User: A tryptophan sits among other aromatic side chains at this site on a ketosteroid isomerase homolog from Alphaproteobacteria. What suits it in a 79-residue minibinder?

The target sequence is: MTRYHLTSIILAAAIGLGTPALQADDLLSGYEATALEQEVAAVEAAFAKTMADRDFDAFASFLDEETVFWGPNVPDRGRDAVMMRWRPYYDGEAAPFSWAPETVLVLNSGTLAHSTGPVKAPDGTVVAYYHSTWRKNADGDWKIIFDKGQRYCPPTTATPQD

The starting binder is: DDDDDDDDDDIQIIKALLEAYEKAKELGGKFTLEDVEKVLDNYNLGAFDYALAIGIFVMFKESGDPSYFLDVVDRYENR

Here is the predicted structure of the unmutated complex.
Amino acid sequence: MTRYHLTSIILAAAIGLGTPALQADDLLSGYEATALEQEVAAVEAAFAKTMADRDFDAFASFLDEETVFWGPNVPDRGRDAVMMRWRPYYDGEAAPFSWAPETVLVLNSGTLAHSTGPVKAPDGTVVAYYHSTWRKNADGDWKIIFDKGQRYCPPTTATPQD
Amino acid sequence: DDDDDDDDDDIQIIKALLEAYEKAKELGGKFTLEDVEKVLDNYNLGAFDYALAIGIFVMFKESGDPSYFLDVVDRYENR
């Protein structure tokens, strides 16, 4: 019980210490976000920070027990399956990709949220968009219950890379 | 592990990474991310496997160091 409260406090402190880099450019732009939407955006940003930190245990701590992630061919059902799929992404010292919330919407009940935003290569190239669903559990902690990546195919006239 | 589809996915990313690496070597310092993307598009990669592959080649292009790429390929082959 106290671990879940400590996790929430840490996420709130991260929001209070938040960097300007999480500002409107790629985060919650184009609409007036509610306080709960801002809270879930900070949760998503903390989830994304686990990749930057190469902290697989922190990644796993955000997973709901019954979470489902889209795999390449079949879904990864449950924490253990998701951990097996994502473990190799955390190997090595350099993060192969990053992500940040762009749009977060929370149901009026306040317990279910959708988050989406860009997934970027280390040089800033957008390579995919993530779509995640978060649920507030009985302890008041947000856990991810669905996740899907969708590859990004820019228009052919987009700014060239190199 | 017990899912045959996971083994098939590992085979796809291994093939994609190896082909993209050979293409990048052929082009030397002239390869672009578009060159790598075209190779990867021939495979049925999920979005995060695709992101992994692009990230590897960005880091390879910027550093000239293939070790991260080769280490990842080896880990997938030995899973």
């Amino acid at each position: 019980m106290t671990r879940y409260h400590l996790t929430s406090i840490i996420l709130a402190a991260a929001i209070g210490l938040g960097t300007p880099a999480l500002q409107a450019d790629d985060l919650l732009s184009g609409y007036e976000a509610t306080a709960l939407e801002q809270e879930v955006a900070a949760v998503e940003a903390a989830f994304a920070k686990t990749m930057a930190d190469r902290d697989f245990d922190a990644f796993a701590s955000f997973l709901d027990e019954e979470t489902v992630f889209w795999g390449p061919n079949v879904p990864d059902r449950g924490r253990d399956a998701v951990m097996m799929r994502w473990r190799p992404y955390y190997d090595g010292e350099a993060a192969p990709f990053s992500w940040a919330p762009e749009t977060v919407l929370v149901l009026n009940s306040g317990t279910l949220a959708h988050s989406t935003g860009p997934v970027k290569a280390p040089d800033g190239t957008v390579v995919a968009y993530y779509h995640s669903t978060w649920r507030k559990n009985a302890d008041g902690d947000w856990k991810i219950i669905f996740d899907k990546g969708q590859r990004y195919c820019p228009p052919t006239t987009a700014t060239p890379q190199d | 592990d017990d899912d045959d589809d996971d083994d098939d996915d590992d085979i796809q990313i291994i093939k994609a990474l190896l082909e993209a690496y050979e293409k990048a070597k052929e082009l030397g310092g002239k390869f672009t991310l578009e060159d790598v993307e075209k190779v990867l598009d021939n495979y049925n990669l999920g979005a995060f496997d695709y992101a992994l592959a692009i990230g590897i080649f960005v880091m390879f292009k910027e550093s000239g160091d293939p070790s991260y790429f080769l280490d990842v390929v080896d880990r997938y082959e030995n899973r």

Expert: Every structure and binding effect here is inferred by computation, not observed. That tryptophan is the target's Trp86, which with Tyr89 and Phe97 surrounds binder Phe48 in helix 3. Binder helices 1 and 2 bring aspartates to target Arg85 and Arg151, while helix 4 lies along target Pro88 to Gly92. Each step mutates the binder and is compared with the parent sequence, the best design so far.

User: What do G46D and F48G do?

Expert: Predicted affinity falls sharply, and the binder cannot be placed reliably. Glycine removes the ring that touches target Trp86, Tyr89, Phe97 and Gly149, probably leaving a cavity. Aspartate also adds charge to a binder loop that grazes target Pro72, so either mutation could contribute.

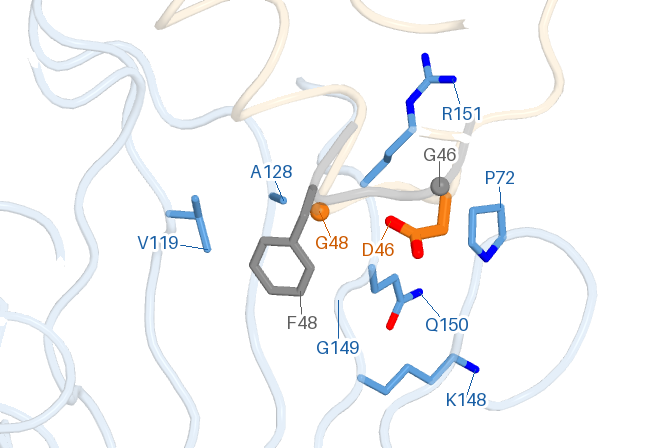
F48G and G46D on the parent's pose near target Pro72, Val119 and Gly149, with old side chains gray, new ones orange and target residues blue. These views use one predicted model apiece and draw its polar contacts as dashes; only those that persist from model to model count as bonds in the text.

User: How about G55N with V58I?

Expert: The pair underperforms badly in silico, with no dependable binding mode. In helix 3, binder Gly55 skims target Pro96 and Pro122, and binder Val58 rests against target Pro122 and Asp123. Both replacements are bulkier, so crowding against these loops is plausible.

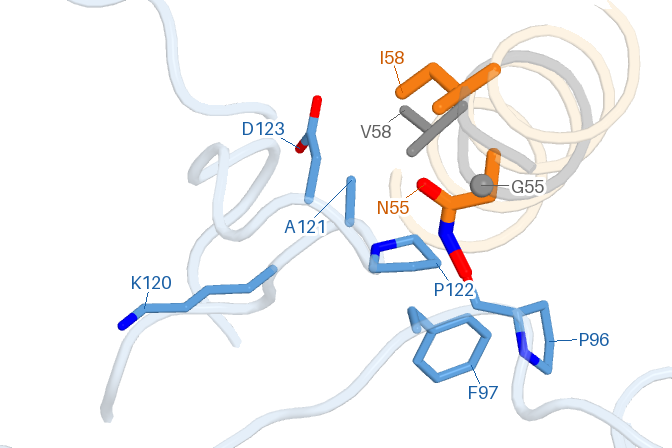
G55N and V58I beside target Pro96, Pro122 and Asp123.

User: And F48L with K61F?

Expert: They are predicted to weaken binding greatly. Leucine still meets target Trp86, Tyr89 and Phe97 but loses Gly149, and binder Arg79 lets go of target Met84 and Pro88. Binder position 61 has no lasting contact either way. A branched aliphatic group may fill this pocket less well than a ring.

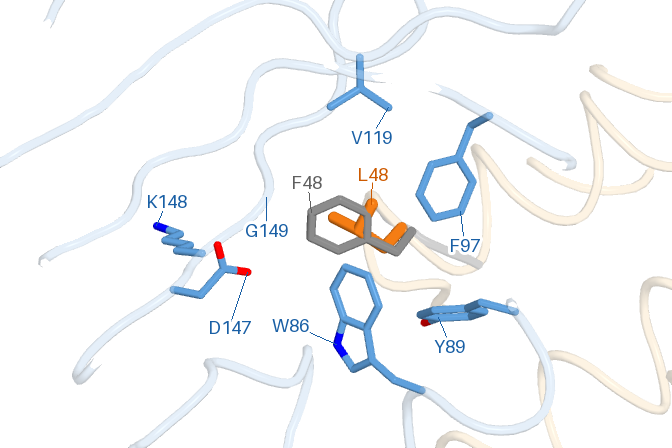
F48L among target Trp86, Tyr89, Phe97 and Gly149.

User: What happens with F48W and A53L?

Expert: Predicted affinity rises, and this becomes the parent sequence. Tryptophan keeps target Trp86, Tyr89 and Phe97, trades Gly149 for Trp99, Val119 and Tyr130, and hydrogen-bonds to Asp147. Its larger ring carries an NH donor that phenylalanine lacks. Elsewhere, binder Asp49 gains a salt bridge to target Arg85, and binder Arg75 swaps its salt bridge with target Asp91 for backbone hydrogen bonds to Pro88 and Asp91. Tryptophan is the likelier cause, though Leu53, which stays off the target, could help the fold.

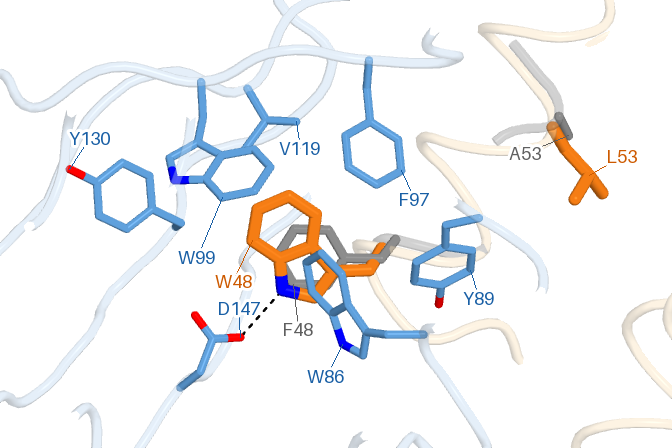
F48W and A53L with target Trp86, Tyr89, Phe97, Trp99, Tyr130 and Asp147.

User: What about N42M and V58A?

Expert: That combination is computed to be strongly unfavorable. Binder position 42, in helix 2, holds no steady contact before or after. Alanine at 58 loses target Asp123 and only brushes Pro122, suggesting that valine's methyl groups fill useful space. Binder Asp49 also loses its salt bridge.

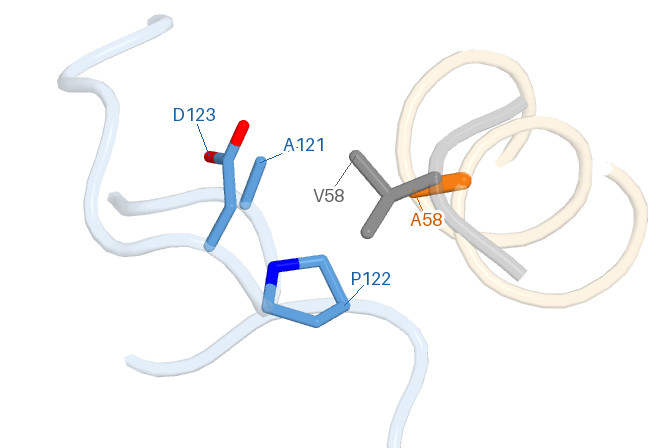
V58A next to target Ala121, Pro122 and Asp123.

User: How do A47L and A51I fare?

Expert: Predicted affinity is essentially unchanged, so the parent sequence stays. In helix 3, Leu47 adds target Arg151 to Gly149 and Gln150, while Ile51 extends from target Phe97 to Val119, Val127 and Ala128. However, binder Trp48 loses target Trp99, and binder Asp9 loses target Pro72 and Asn73. The gains and losses may cancel.

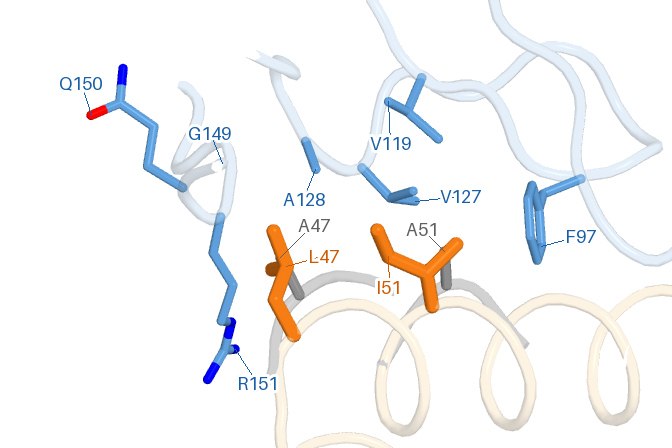
A47L and A51I against target Phe97, Val119, Val127 and Arg151.

User: What comes of Y50D with I54M?

Expert: The variant underperforms by a wide margin in silico and binds in a different modelled pose. In the parent sequence, both helix 3 residues touch target Val127, and Tyr50 also lies against target Arg151. Now Asp50 pairs with target Lys148, while Met54 meets Trp70, Phe146 and Lys148. Replacing a ring with a charge may disrupt the original hydrophobic patch.

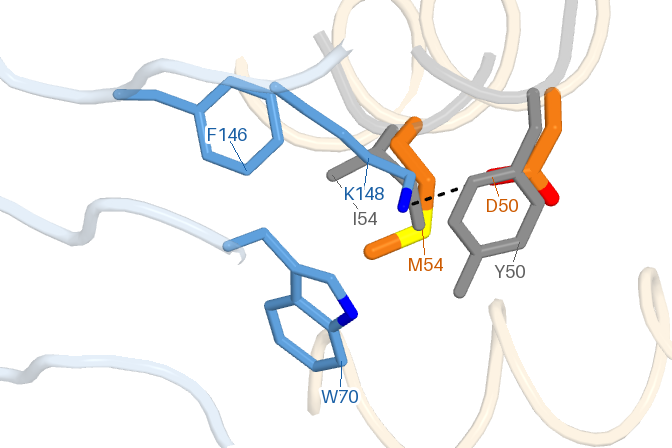
Y50D and I54M near target Trp70, Phe146 and Lys148, with the parent overlaid on the new pose.

User: And Y76V with R79Q?

Expert: These are predicted to weaken binding. Valine at the end of helix 4 no longer reaches target Pro88, where the tyrosine ring rested. Glutamine, shorter than arginine, loses the hydrogen bond to the target's Met84 backbone and only skims Pro88. This edge seems to need reach.

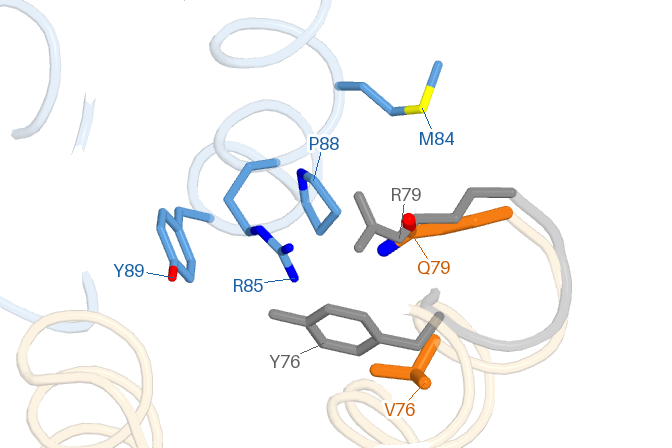
Y76V and R79Q beside target Met84, Arg85 and Pro88.

User: What is the effect of D9E and W48F?

Expert: Predicted affinity drops steeply. Phenylalanine regains target Gly149 but gives up Trp99, Val119, Tyr130 and the Asp147 hydrogen bond. In helix 1, glutamate keeps aspartate's charge yet loses its contacts with target Pro72, Asn73 and Arg85. The result fits a preference for tryptophan without isolating it.

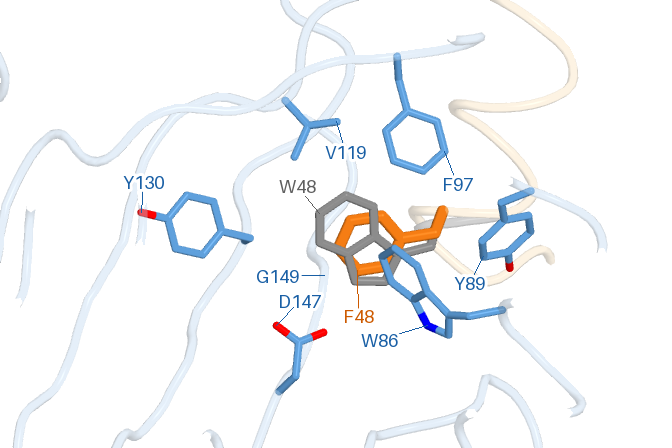
W48F among target Trp86, Tyr89, Phe97, Tyr130 and Asp147.

User: How does D49R with L52A turn out?

Expert: It is computed to be highly unfavorable, and the complex is too uncertain to read. Binder Asp49 hydrogen-bonds to target Tyr89 and pairs with Arg85, which could repel an arginine. Alanine also strips away most of the side chain that binder Leu52 lays against target Tyr89 and Pro96.

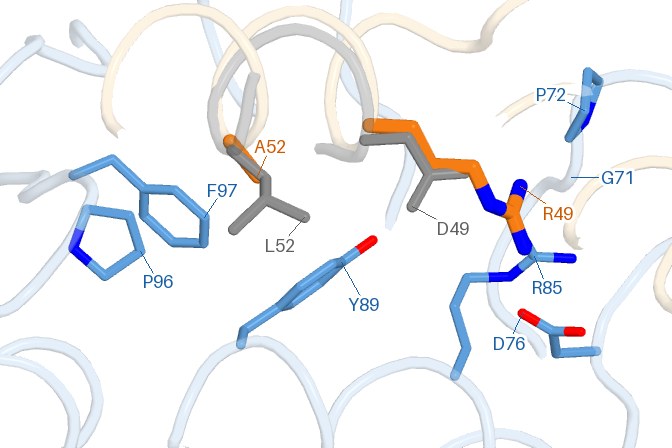
D49R and L52A on the parent's pose, near target Arg85, Tyr89 and Pro96.

User: And N42L with D49G?

Expert: Binding is predicted to weaken severely, with no trustworthy placement. Binder Asn42 has no stable target partner to lose. Glycine at 49 removes the carboxylate serving target Arg85 and Tyr89, and may loosen helix 3. Loss of that carboxylate could explain both substitutions at 49, although neither comes alone.

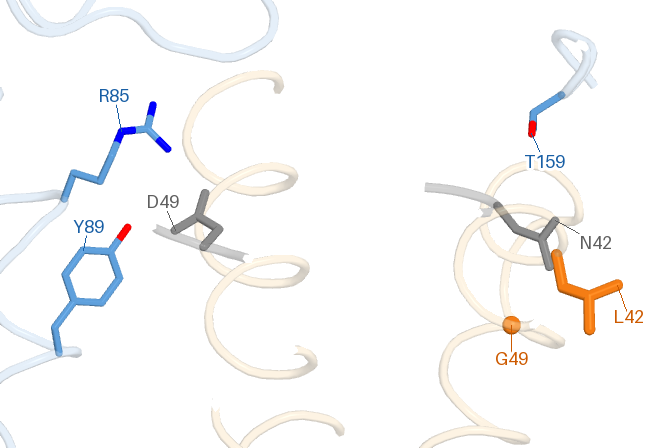
N42L and D49G on the parent's pose, with target Arg85, Tyr89 and Thr159.

User: What do Y50M and L52I give?

Expert: They give a large fall in predicted affinity. Methionine keeps target Arg151 but loses Val127, which tyrosine's broad ring touches as well. Isoleucine retains target Tyr89 and Pro96 and adds Phe97, though branching near the backbone suits helices less well. Binder Asp49 loses its salt bridge and binder Arg75 its hydrogen bonds, hinting at a subtly altered fit.

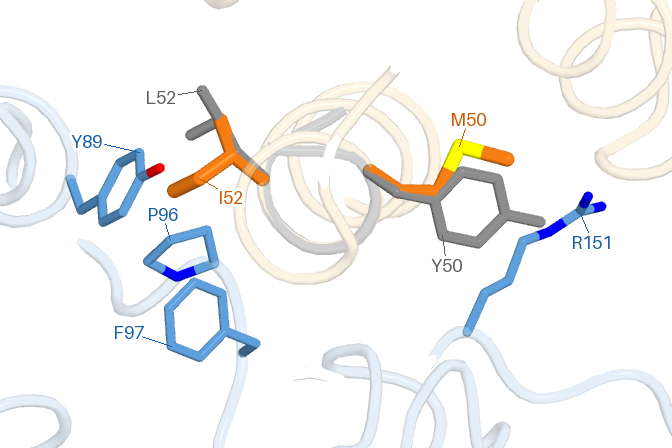
Y50M and L52I near target Tyr89, Pro96, Phe97 and Arg151, with the parent overlaid on the new pose.

User: What about W48G with Y50F?

Expert: This step underperforms heavily in silico and yields no reliable complex. Phenylalanine preserves the ring that faces target Val127 and Arg151, dropping only a hydroxyl. Glycine removes the entire side chain from the aromatic pocket, making it the likelier cause.

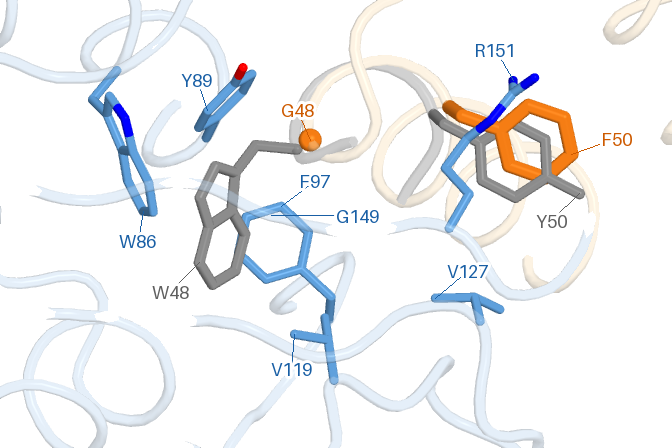
W48G and Y50F on the parent's pose, with target Trp86, Phe97, Val127 and Arg151.

User: How do L40K and R75T compare?

Expert: They are computed to be very unfavorable, and the binder's position is unresolved. Threonine is probably too short to copy binder Arg75's hydrogen bonds to the target backbone at Pro88 and Asp91. Lysine puts a positive charge where binder Leu40 grazes target Arg151, and might also disturb helix 2.

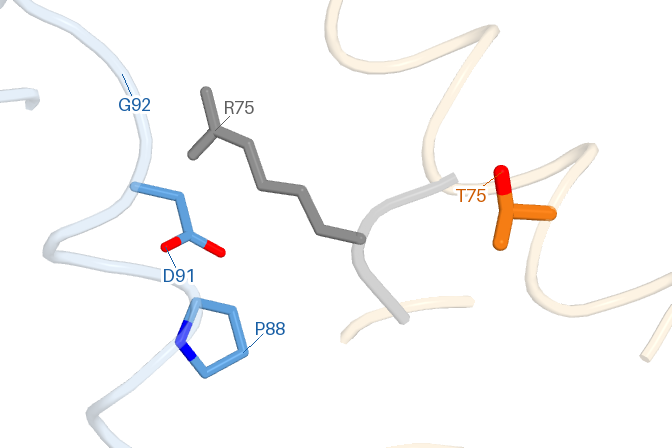
R75T on the parent's pose, beside target Pro88, Asp91 and Gly92.

User: And N42Y with A47Q?

Expert: Predicted affinity plunges, leaving no credible pose. Binder Ala47 sits against target Gly149 and Gln150. Leucine is accommodated there in an earlier pair, so glutamine's polarity is more suspect than its size. Tyrosine at 42, previously off the interface, could equally be responsible.

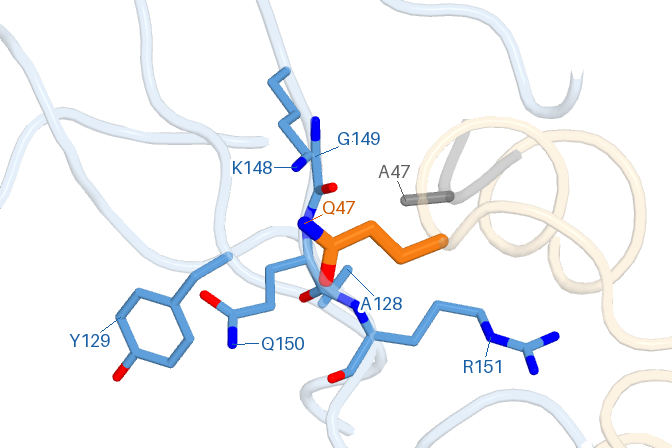
A47Q on the parent's pose, against target Gly149, Gln150 and Arg151.

User: What happens with N42T and Y76F?

Expert: The pair underperforms in silico. Phenylalanine touches target Pro88 just as tyrosine does, and binder position 42 remains without a steady partner. Binder Arg79 now approaches the like charge of target Arg85, but the contacts otherwise explain little.

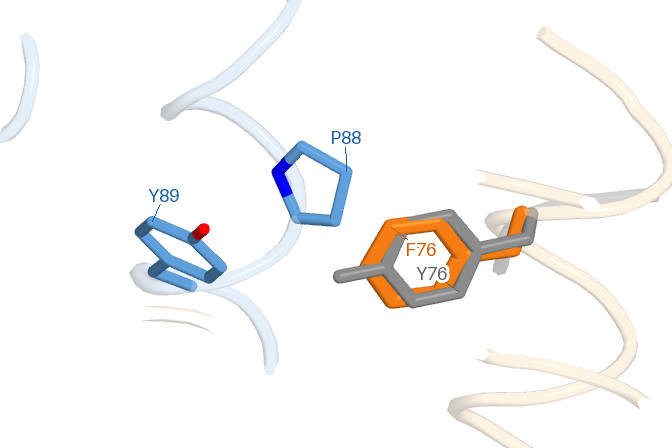
Y76F next to target Pro88 and Tyr89.

User: How about E37M and V39L?

Expert: They are predicted to strengthen binding and are carried into the parent sequence. Neither original helix 2 residue contacts the target steadily. Met37 lightly touches target Thr125 and Val127, Leu39 stays clear, and the backbone of binder Leu45 gains a hydrogen bond to target Arg151. A less polar or better-supported helix might help, but that is tentative.

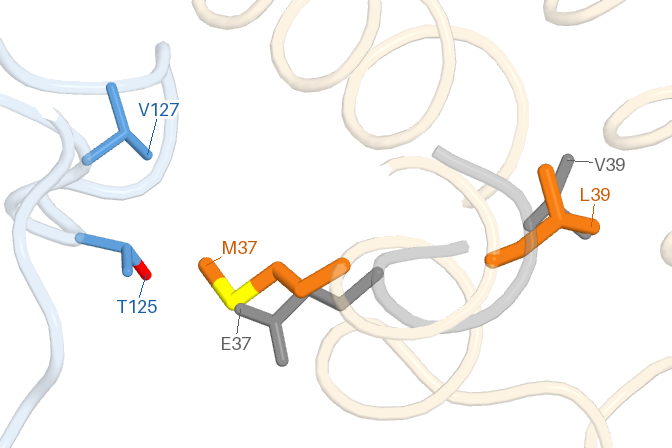
E37M and V39L with target Thr125 and Val127.

User: What do W48V and R75H do?

Expert: Predicted affinity falls a long way, and the pose shifts. Valine keeps only target Trp86, Tyr89 and Phe97, losing the deeper contacts and the Asp147 hydrogen bond. Histidine still touches target Pro88 and Asp91 but bonds to neither backbone. Both shorter side chains probably contribute.

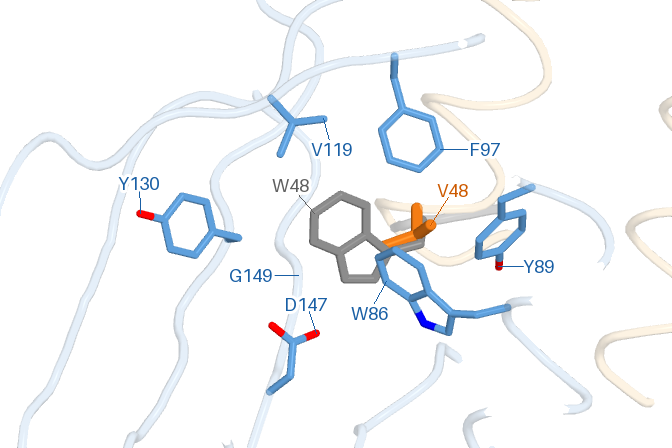
W48V among target Trp86, Tyr89, Phe97, Tyr130 and Asp147.

User: Which design comes out best overall?

Expert: The one combining F48W, A53L, E37M and V39L outperforms the start in silico, with a confidently modelled interface.

Its sequence is: DDDDDDDDDDIQIIKALLEAYEKAKELGGKFTLEDVMKLLDNYNLGAWDYALLIGIFVMFKESGDPSYFLDVVDRYENR

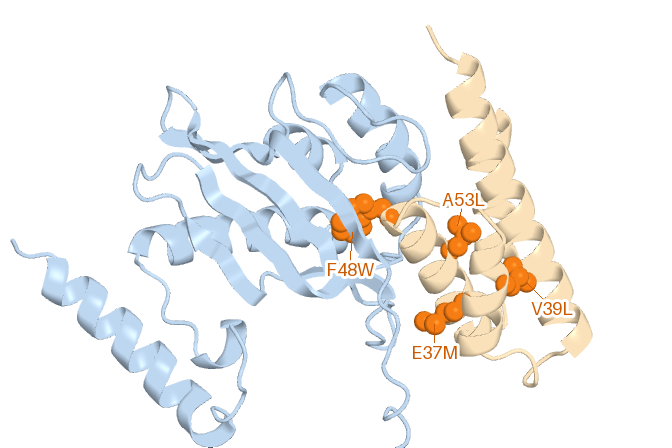
The final complex, with the target pale blue, the binder pale orange and side chains that differ from the start as orange spheres.

User: So what does this target want from a binder?

Expert: The predictions favor tryptophan at binder position 48, filling the aromatic pocket and donating a hydrogen bond to target Asp147. Around it on helix 3, they favor aspartate at 49 for target Arg85 and Tyr89, tyrosine at 50 for target Val127 and Arg151, and hydrophobic Leu52, Ile54 and Val58, with glycine at 55 beside the target's prolines. Larger nonpolar residues at 47 and 51 bring no net predicted gain.

At the edges, the favored design keeps binder Asp9 and Asp41 opposite target arginines, and the long side chains of binder Arg75, Tyr76 and Arg79 around target Pro88. Its helix 2 carries nonpolar Met37 and Leu39.

The predictions argue against shrinking position 48, removing the charge at 49, crowding 55 or shortening the arginines at the binder's C-terminal end. Because the mutations come in pairs, each single-position preference remains an inference.